The surface this nanobody covers, on a bacterial polymerase beta nucleotidyltransferase domain-containing protein, combines an aromatic-rich helix, neighbouring strands bearing aspartates, and the loops around them. All structures and outcomes here are computed; none comes from an experiment.

Target sequence: MISPDIRKTIMECAREFDVKAVWIFGSSLEDDSVAHDIDLAVEGISPELFFKFYARLFMALPKPVDLVDLSQDLPIASIIRAKGVSIYER

Starting nanobody: QVQLQESGGGLVQAGGSLRLSCAASGRTFTLNFMGWFRQAPGKEREFVAAVTVRYGIKYYADSVKGRFTISRDNAKNTVFLQMNSLKPEDTAVYYCAGFFRVIDGGTRENYLYWGKGTQVTVSS

Structure prediction before any mutation:
Amino acid sequence: MISPDIRKTIMECAREFDVKAVWIFGSSLEDDSVAHDIDLAVEGISPELFFKFYARLFMALPKPVDLVDLSQDLPIASIIRAKGVSIYER
Amino acid sequence: QVQLQESGGGLVQAGGSLRLSCAASGRTFTLNFMGWFRQAPGKEREFVAAVTVRYGIKYYADSVKGRFTISRDNAKNTVFLQMNSLKPEDTAVYYCAGFFRVIDGGTRENYLYWGKGTQVTVSS
Repeated sequence: MISPDIRKTIMECAREFDVKAVWIFGSSLEDDSVAHDIDLAVEGISPELFFKFYARLFMALPKPVDLVDLSQDLPIASIIRAKGVSIYER
Repeated sequence: QVQLQESGGGLVQAGGSLRLSCAASGRTFTLNFMGWFRQAPGKEREFVAAVTVRYGIKYYADSVKGRFTISRDNAKNTVFLQMNSLKPEDTAVYYCAGFFRVIDGGTRENYLYWGKGTQVTVSS
């Protein structure tokens, strides 16, 4: 699992952008010491704000971020919803 | 440091096509995201299209869906924007941007870099 400080930063950014939900998935569900990237998914964000949210997370977090927009019709979306862990809901 | 260089802009008639390129170069880096943004006179810079590196997901602004296609050449750290069915409202300076992690002497830092921009002008 990601560290409490990383989790707090993600939740603060999610609140600022008023997104519906944020999930962690992939290697971010494992020990933080082995994960090289932070794998996040977001729900309930407009296309106009998606880049700004991504940029905020990328600049604020200590590891590179891979952000997925669950609003898109993506094969990975069903896996993220099934196996991921929600860390923020408004 | 990392540098982004755009090319492929120019003047084209409405209904025409252009292909923009953006190449990333410089010190050792890893790349998480590359994309295109544009700014018309008197307007704010707006998102156009992007591709994420790890999952290969492509995003488009609603105003360009079905007309523009983003693609990437991993071997050269280059992204392309194929712009078809161009309209006068597509007239803008087009900027490339990317999220980079730069490795320097054991230190790793996250950066957002912007290119200098390339002019696209669509005449009616």

Numbering is sequential along each chain, not an antibody scheme. Each variant is built on the reference, the best design so far, and compared with it.

Under R54V and Y55L in CDR2, with N110D in CDR3, predicted binding is far worse. In the reference, binder Arg54 forms salt bridges with target Asp39 and Asp66, binder Tyr55 hydrogen-bonds to target Asp39, and binder Asn110 to the target backbone. The variant cannot be placed reliably. Losing a positive charge and adding a negative one plausibly suits this acidic site poorly.

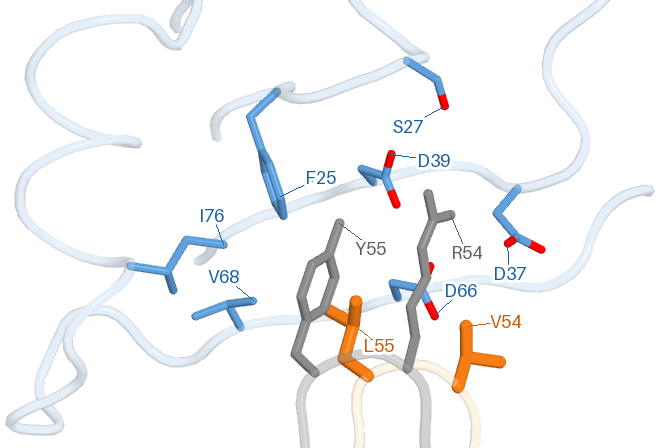
Y55L and R54V near target Phe25, Asp39 and Asp66, with old side chains gray, new ones orange and target residues blue. In every panel, a dashed line is a polar contact in that particular model; the description keeps to bonds found in a majority of the models.

The F99Y variant, edited in CDR3, is predicted to bind far less tightly than the reference. Binder Phe99 lies against Phe51, Tyr54, Ala55 and Phe58 of the target helix. Tyrosine gives no dependable pose, perhaps because this greasy patch cannot accommodate its hydroxyl.

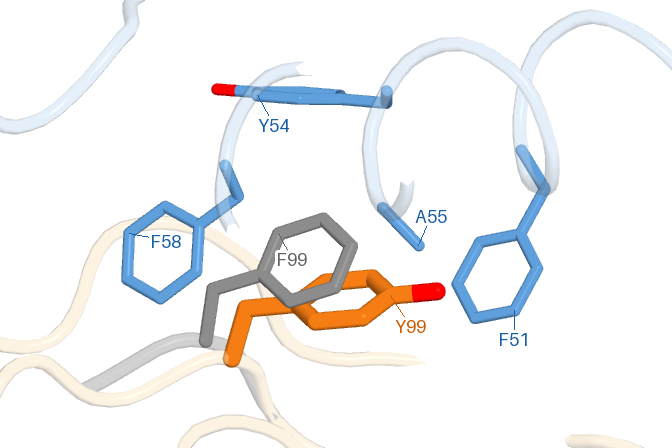
F99Y beside target Phe51, Tyr54, Ala55 and Phe58.

The N32F variant outperforms the reference in predicted binding. In CDR1, binder Asn32 touches target Phe58 and hydrogen-bonds to Asp66 and the Val65 backbone. Phenylalanine gives up those bonds but rests against target Phe58 and Pro64, suggesting that covering nonpolar surface is worth more here. N32F is carried forward.

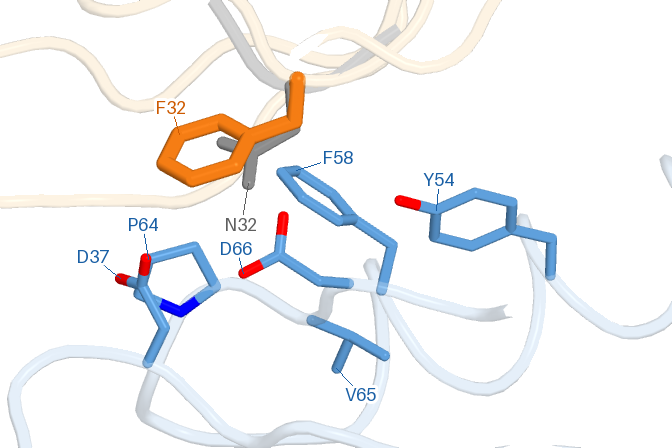
N32F among target Phe58, Pro64, Val65 and Asp66.

With F33L in CDR1 and F99L and Y111E in CDR3, modelled binding is better. Binder Leu33 keeps target Phe51 and Tyr54, while binder Leu99 keeps Tyr54, Ala55 and Phe58 but releases Phe51. Binder position 111 remains peripheral. Elsewhere, framework Phe47 gains target Pro47 and Glu48, and binder Tyr55 loses its bond to target Asp39. Smaller hydrophobes may seat the helix better, though no edit can be credited alone. All three are kept.

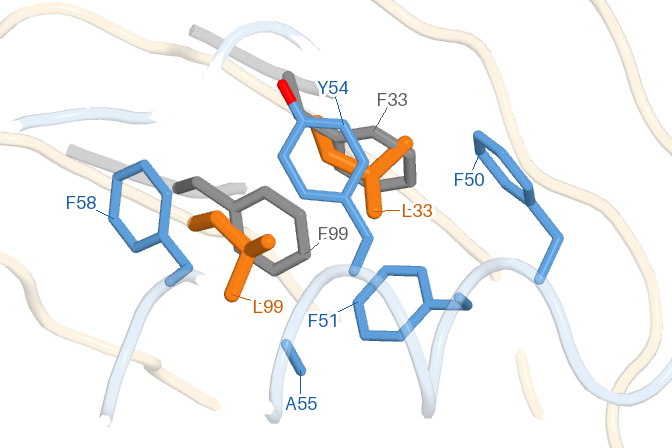
F99L and F33L against target Phe51, Tyr54 and Phe58.

The variant with T30R, I57S, Y59H and G106E is predicted to bind more tightly. Binder Arg30 gives a previously idle CDR1 position a salt bridge to target Asp37. In CDR2, Ser57 lets go of target Val68 and His59 of target Pro47, while Lys58 gains a backbone hydrogen bond to target Gln72. CDR3 Glu106 makes no lasting contact. The new polar contacts may explain the gain, and this variant becomes the reference.

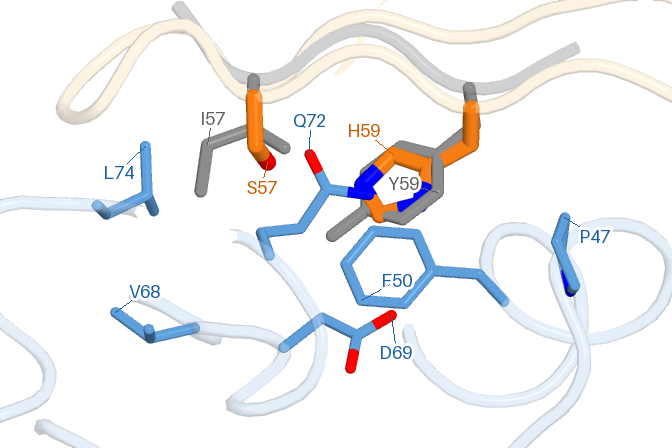
Y59H and I57S near target Phe50, Asp69, Gln72 and Leu74.

The variant combining F32S, S57N and L112I underperforms in the prediction. Binder Phe32 by now spans target Asp37, Phe58, Pro64, Val65 and Asp66; serine reaches only Tyr54 and Phe58. Binder Asn57 adds hydrogen bonds to target Asp69 and Gln72, and CDR3 residue 112 moves from target Phe51 to Met59. The new bonds apparently cannot repay the lost ring.

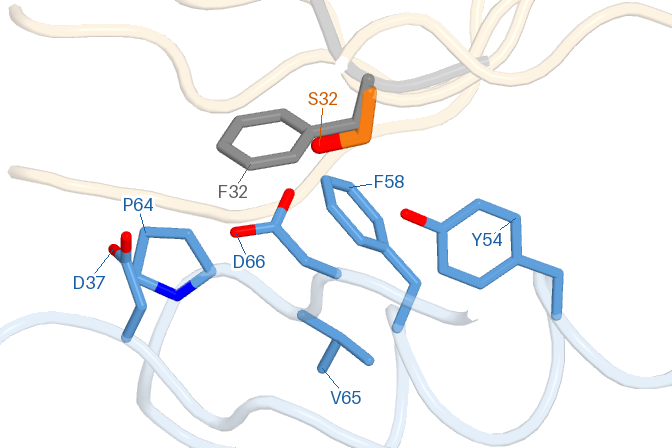
F32S near target Tyr54, Phe58, Pro64 and Asp66.

Under F32I, L33V, Y55L and L99E, computed binding is far worse, with no trustworthy pose. The edits remove the binder's rings at 32 and 55, shorten residue 33, and put a carboxylate where Leu99 meets target Tyr54, Ala55 and Phe58. Burying that charge is a likely cost.

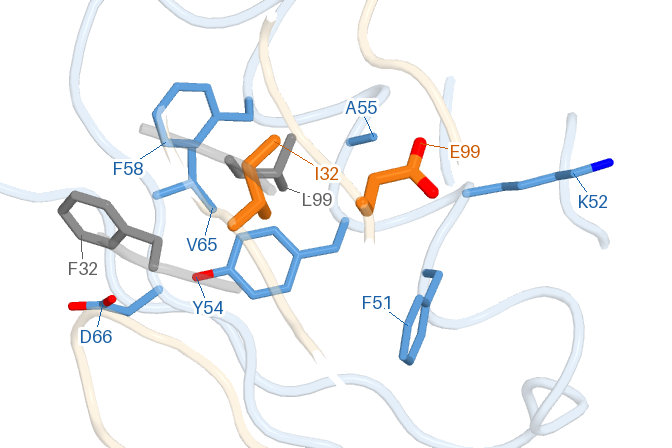
F32I and L99E near target Tyr54, Ala55, Phe58 and Asp66.

The variant with F32Y, R54L, A97K and L99F is expected to bind less tightly. Binder Tyr32 gains a hydrogen bond to target Asp37, and CDR3 Lys97 and Phe99 both touch target Phe51. Binder Leu54, however, forfeits the salt bridges to target Asp39 and Asp66. That loss, or lysine's charge beside a hydrophobic ring, could be responsible.

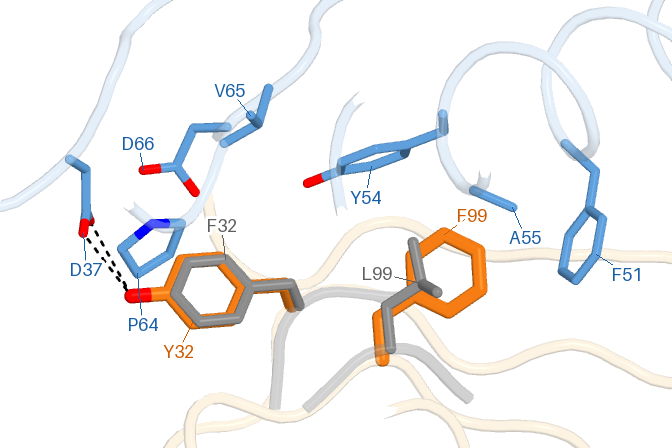
F32Y and L99F near target Asp37, Phe51, Tyr54 and Asp66.

The L33K variant falls far short of the reference in predicted binding. Binder Leu33 sits against target Phe51 and Tyr54, and with lysine the placement becomes uncertain. A charged amine probably cannot shed its water cheaply among these rings.

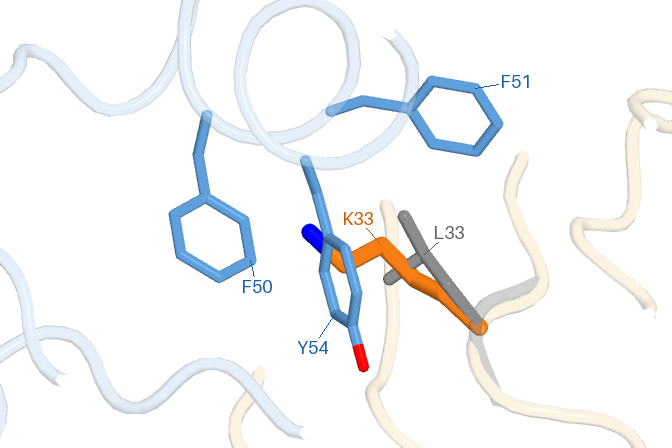
L33K, laid onto the reference pose, beside target Phe50, Phe51 and Tyr54.

With R30K, L33Y and R101Q, predicted binding is worse. Binder Lys30 preserves the salt bridge to target Asp37, and Tyr33 extends to target Phe50. In CDR3, Gln101 still touches target Pro64 but lacks arginine's hydrogen bond to the Pro62 backbone. Framework Phe47 also loses target Phe51, so the larger ring may disturb the fit.

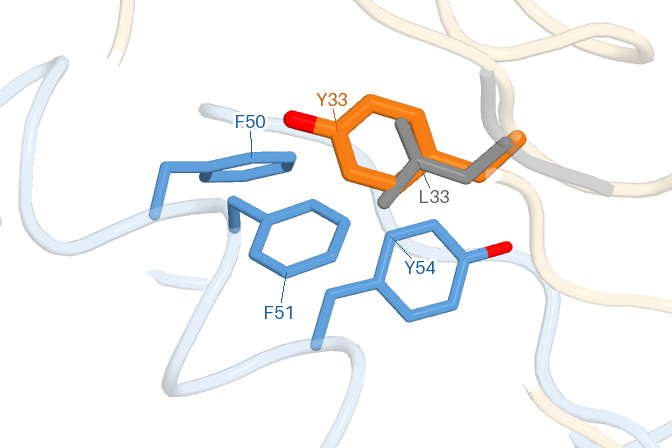
L33Y beside target Phe50, Phe51 and Tyr54.

The N110V variant is modelled to bind less tightly. Binder Asn110 hydrogen-bonds to the backbone of target Phe58, Leu61 and Lys63, where the helix gives way to a loop. Valine touches target Phe58 and Met59 but cannot make those bonds, and binder Arg101 loses its bond to target Pro62 too. Exposed backbone here seems to need a polar partner.

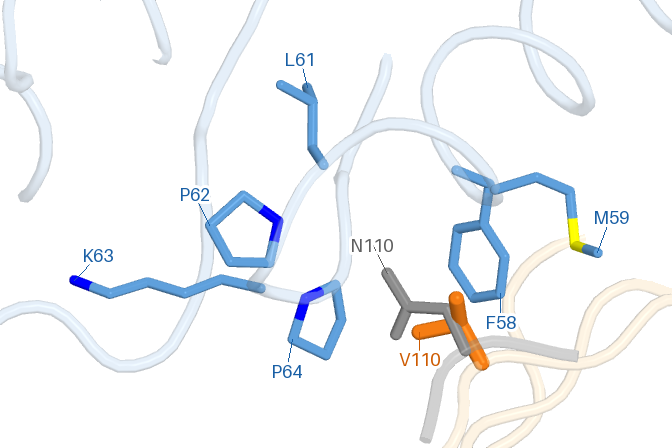
N110V near target Phe58, Met59, Leu61 and Lys63.

The variant with S57H, H59S and N110F underperforms badly in the prediction. Binder His57 picks up target Phe50 and Asp69, while Ser59 only grazes the surface. Binder Phe110 covers target Phe58 and Pro62 through Pro64 without the backbone bonds, and binder Phe32 loses target Asp37, Val65 and Asp66. Bulk at 110 may dislodge CDR1.

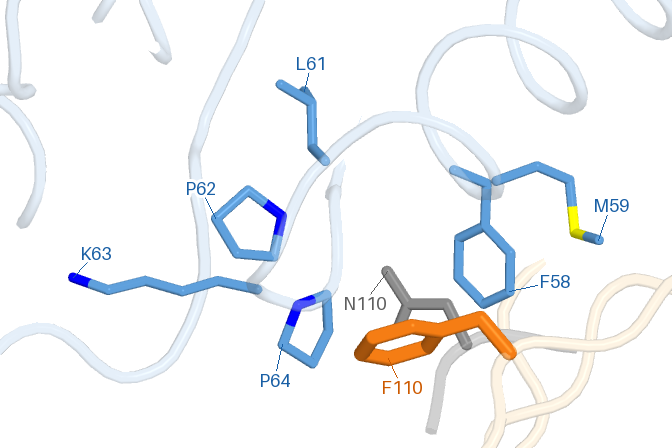
N110F against target Phe58, Pro62, Lys63 and Pro64.

Under L112I alone, predicted binding is essentially unaffected, and the reference stands. The binder side chain trades target Phe51 for Met59, apparently an even exchange of hydrophobic contacts. This edit is therefore an unlikely cause of the earlier decline alongside F32S and S57N.

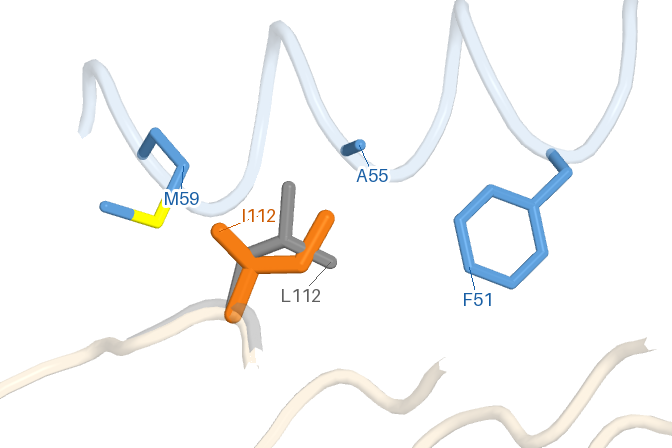
L112I near target Phe51, Ala55 and Met59.

The variant with L33G, Y55L, G98R and L99N is predicted to bind far less tightly, and its pose is unresolved. It strips both binder leucines from the target helix, adds a CDR3 arginine near target Phe51, and removes the ring lying on target Phe25, Val68 and Ile76. Lost hydrophobic burial is the likely common thread.

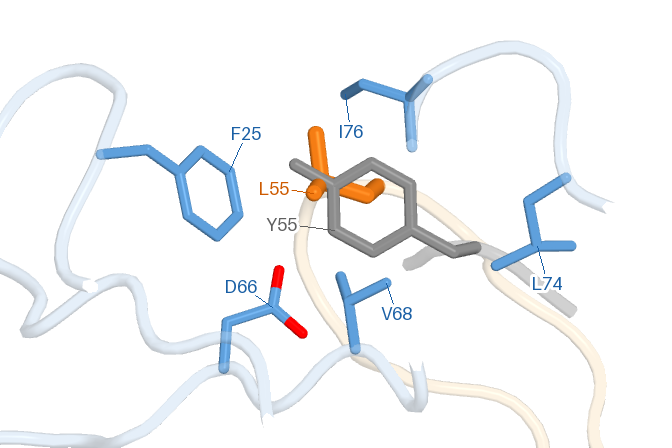
Y55L near target Phe25, Val68 and Ile76.

The variant with F32G, Y55F, N110G and L112N trails far behind in computed binding. Binder Phe55 retains tyrosine's contacts, but Gly32 only brushes the target, Gly110 disengages, and Asn112 leaves target Phe51. The missing side chains at 32 and 110 look more costly than the missing hydroxyl.

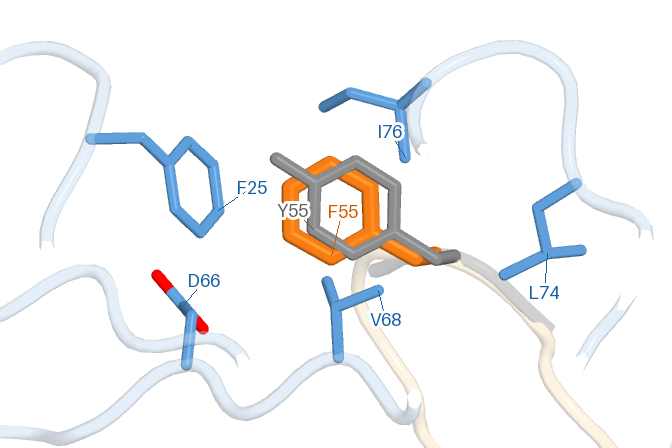
Y55F beside target Phe25, Val68 and Ile76.

With G35Y, A97S and N110Y, modelled binding is far worse. CDR1 Tyr35 reaches target Phe51, which binder Ser97 no longer touches. Binder Tyr110 lies on target Phe58 and Met59 without the backbone bonds, and binder Phe32 again loses target Asp37, Val65 and Asp66, echoing the other variant with a ring at 110.

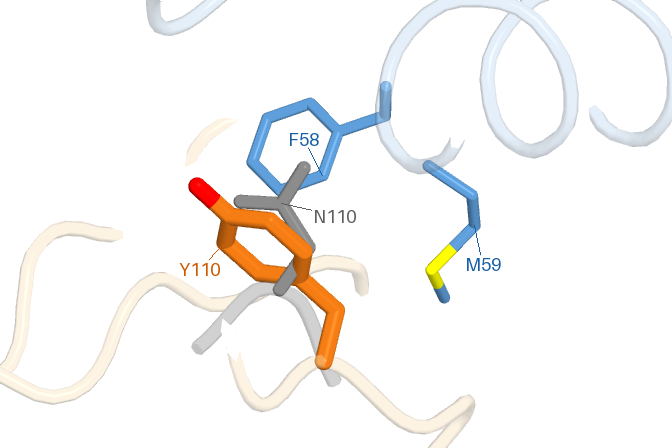
N110Y near target Phe58 and Met59, with the old binder laid onto the new pose.

The A97P variant is predicted to bind about as tightly as the reference and is not adopted. Like alanine, binder Pro97 touches target Phe51, so either compact nonpolar residue seems to serve.

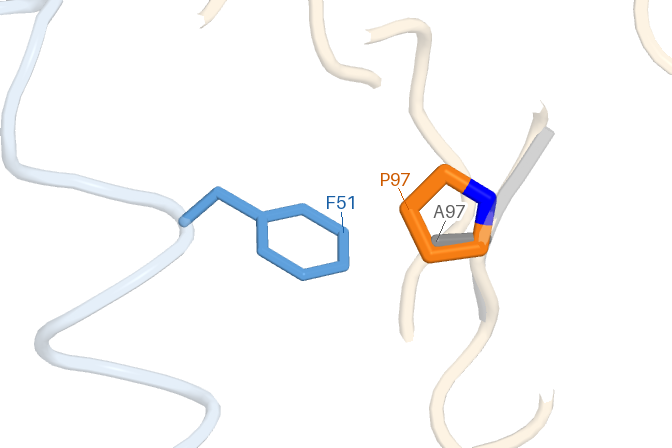
A97P beside target Phe51.

The K58T variant parallels the reference in predicted binding and is not adopted. Binder residue 58 hydrogen-bonds to target Gln72 through its backbone, which threonine supplies equally well.

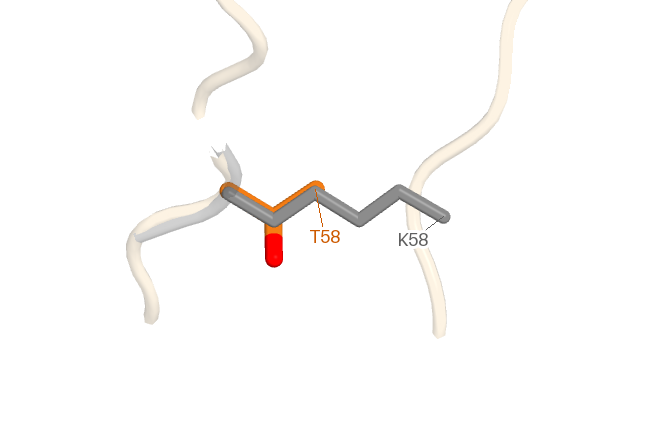
K58T, with no target residue close enough to be drawn.

The best design overall carries T30R, N32F, F33L, I57S, Y59H, F99L, G106E and Y111E. It has a confidently modelled interface and far better predicted binding than the start.

Final nanobody: QVQLQESGGGLVQAGGSLRLSCAASGRTFRLFLMGWFRQAPGKEREFVAAVTVRYGSKHYADSVKGRFTISRDNAKNTVFLQMNSLKPEDTAVYYCAGLFRVIDGETRENELYWGKGTQVTVSS

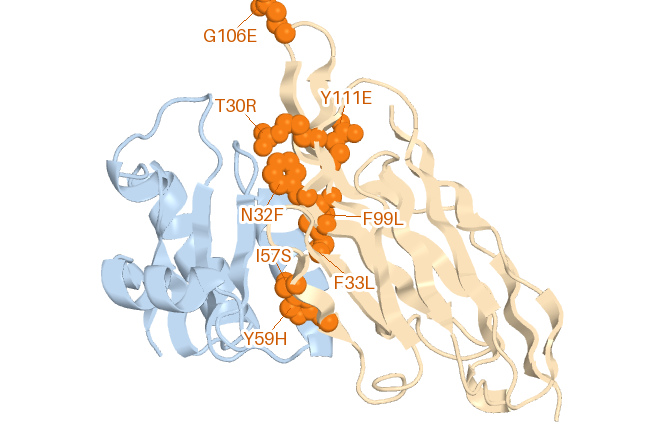
The final complex, target pale blue and binder pale orange, with side chains that differ from the start as orange spheres.

For this target, the predictions favor nonpolar cover over Phe51, Tyr54, Ala55 and Phe58, with polar partners around it. On the binder, that means leucines at 33 and 99 and phenylalanine at 32, spanning target Phe58 and Pro64. Asn110 and Arg101 hold the target backbone at the helix end and loop, while arginines at 30 and 54 face target Asp37, Asp39 and Asp66. A ring at binder 55 covers target Phe25, Val68 and Ile76. The cases for 30, 54, 55 and 101, and for the leucines over phenylalanine, rest on combined edits. Binder positions 58, 97 and 112 tolerate some modest substitutions. The predictions argue against a charge at 33, a hydroxyl or charge at 99, shrinking Phe32, and trading Asn110's hydrogen bonds for hydrophobic bulk.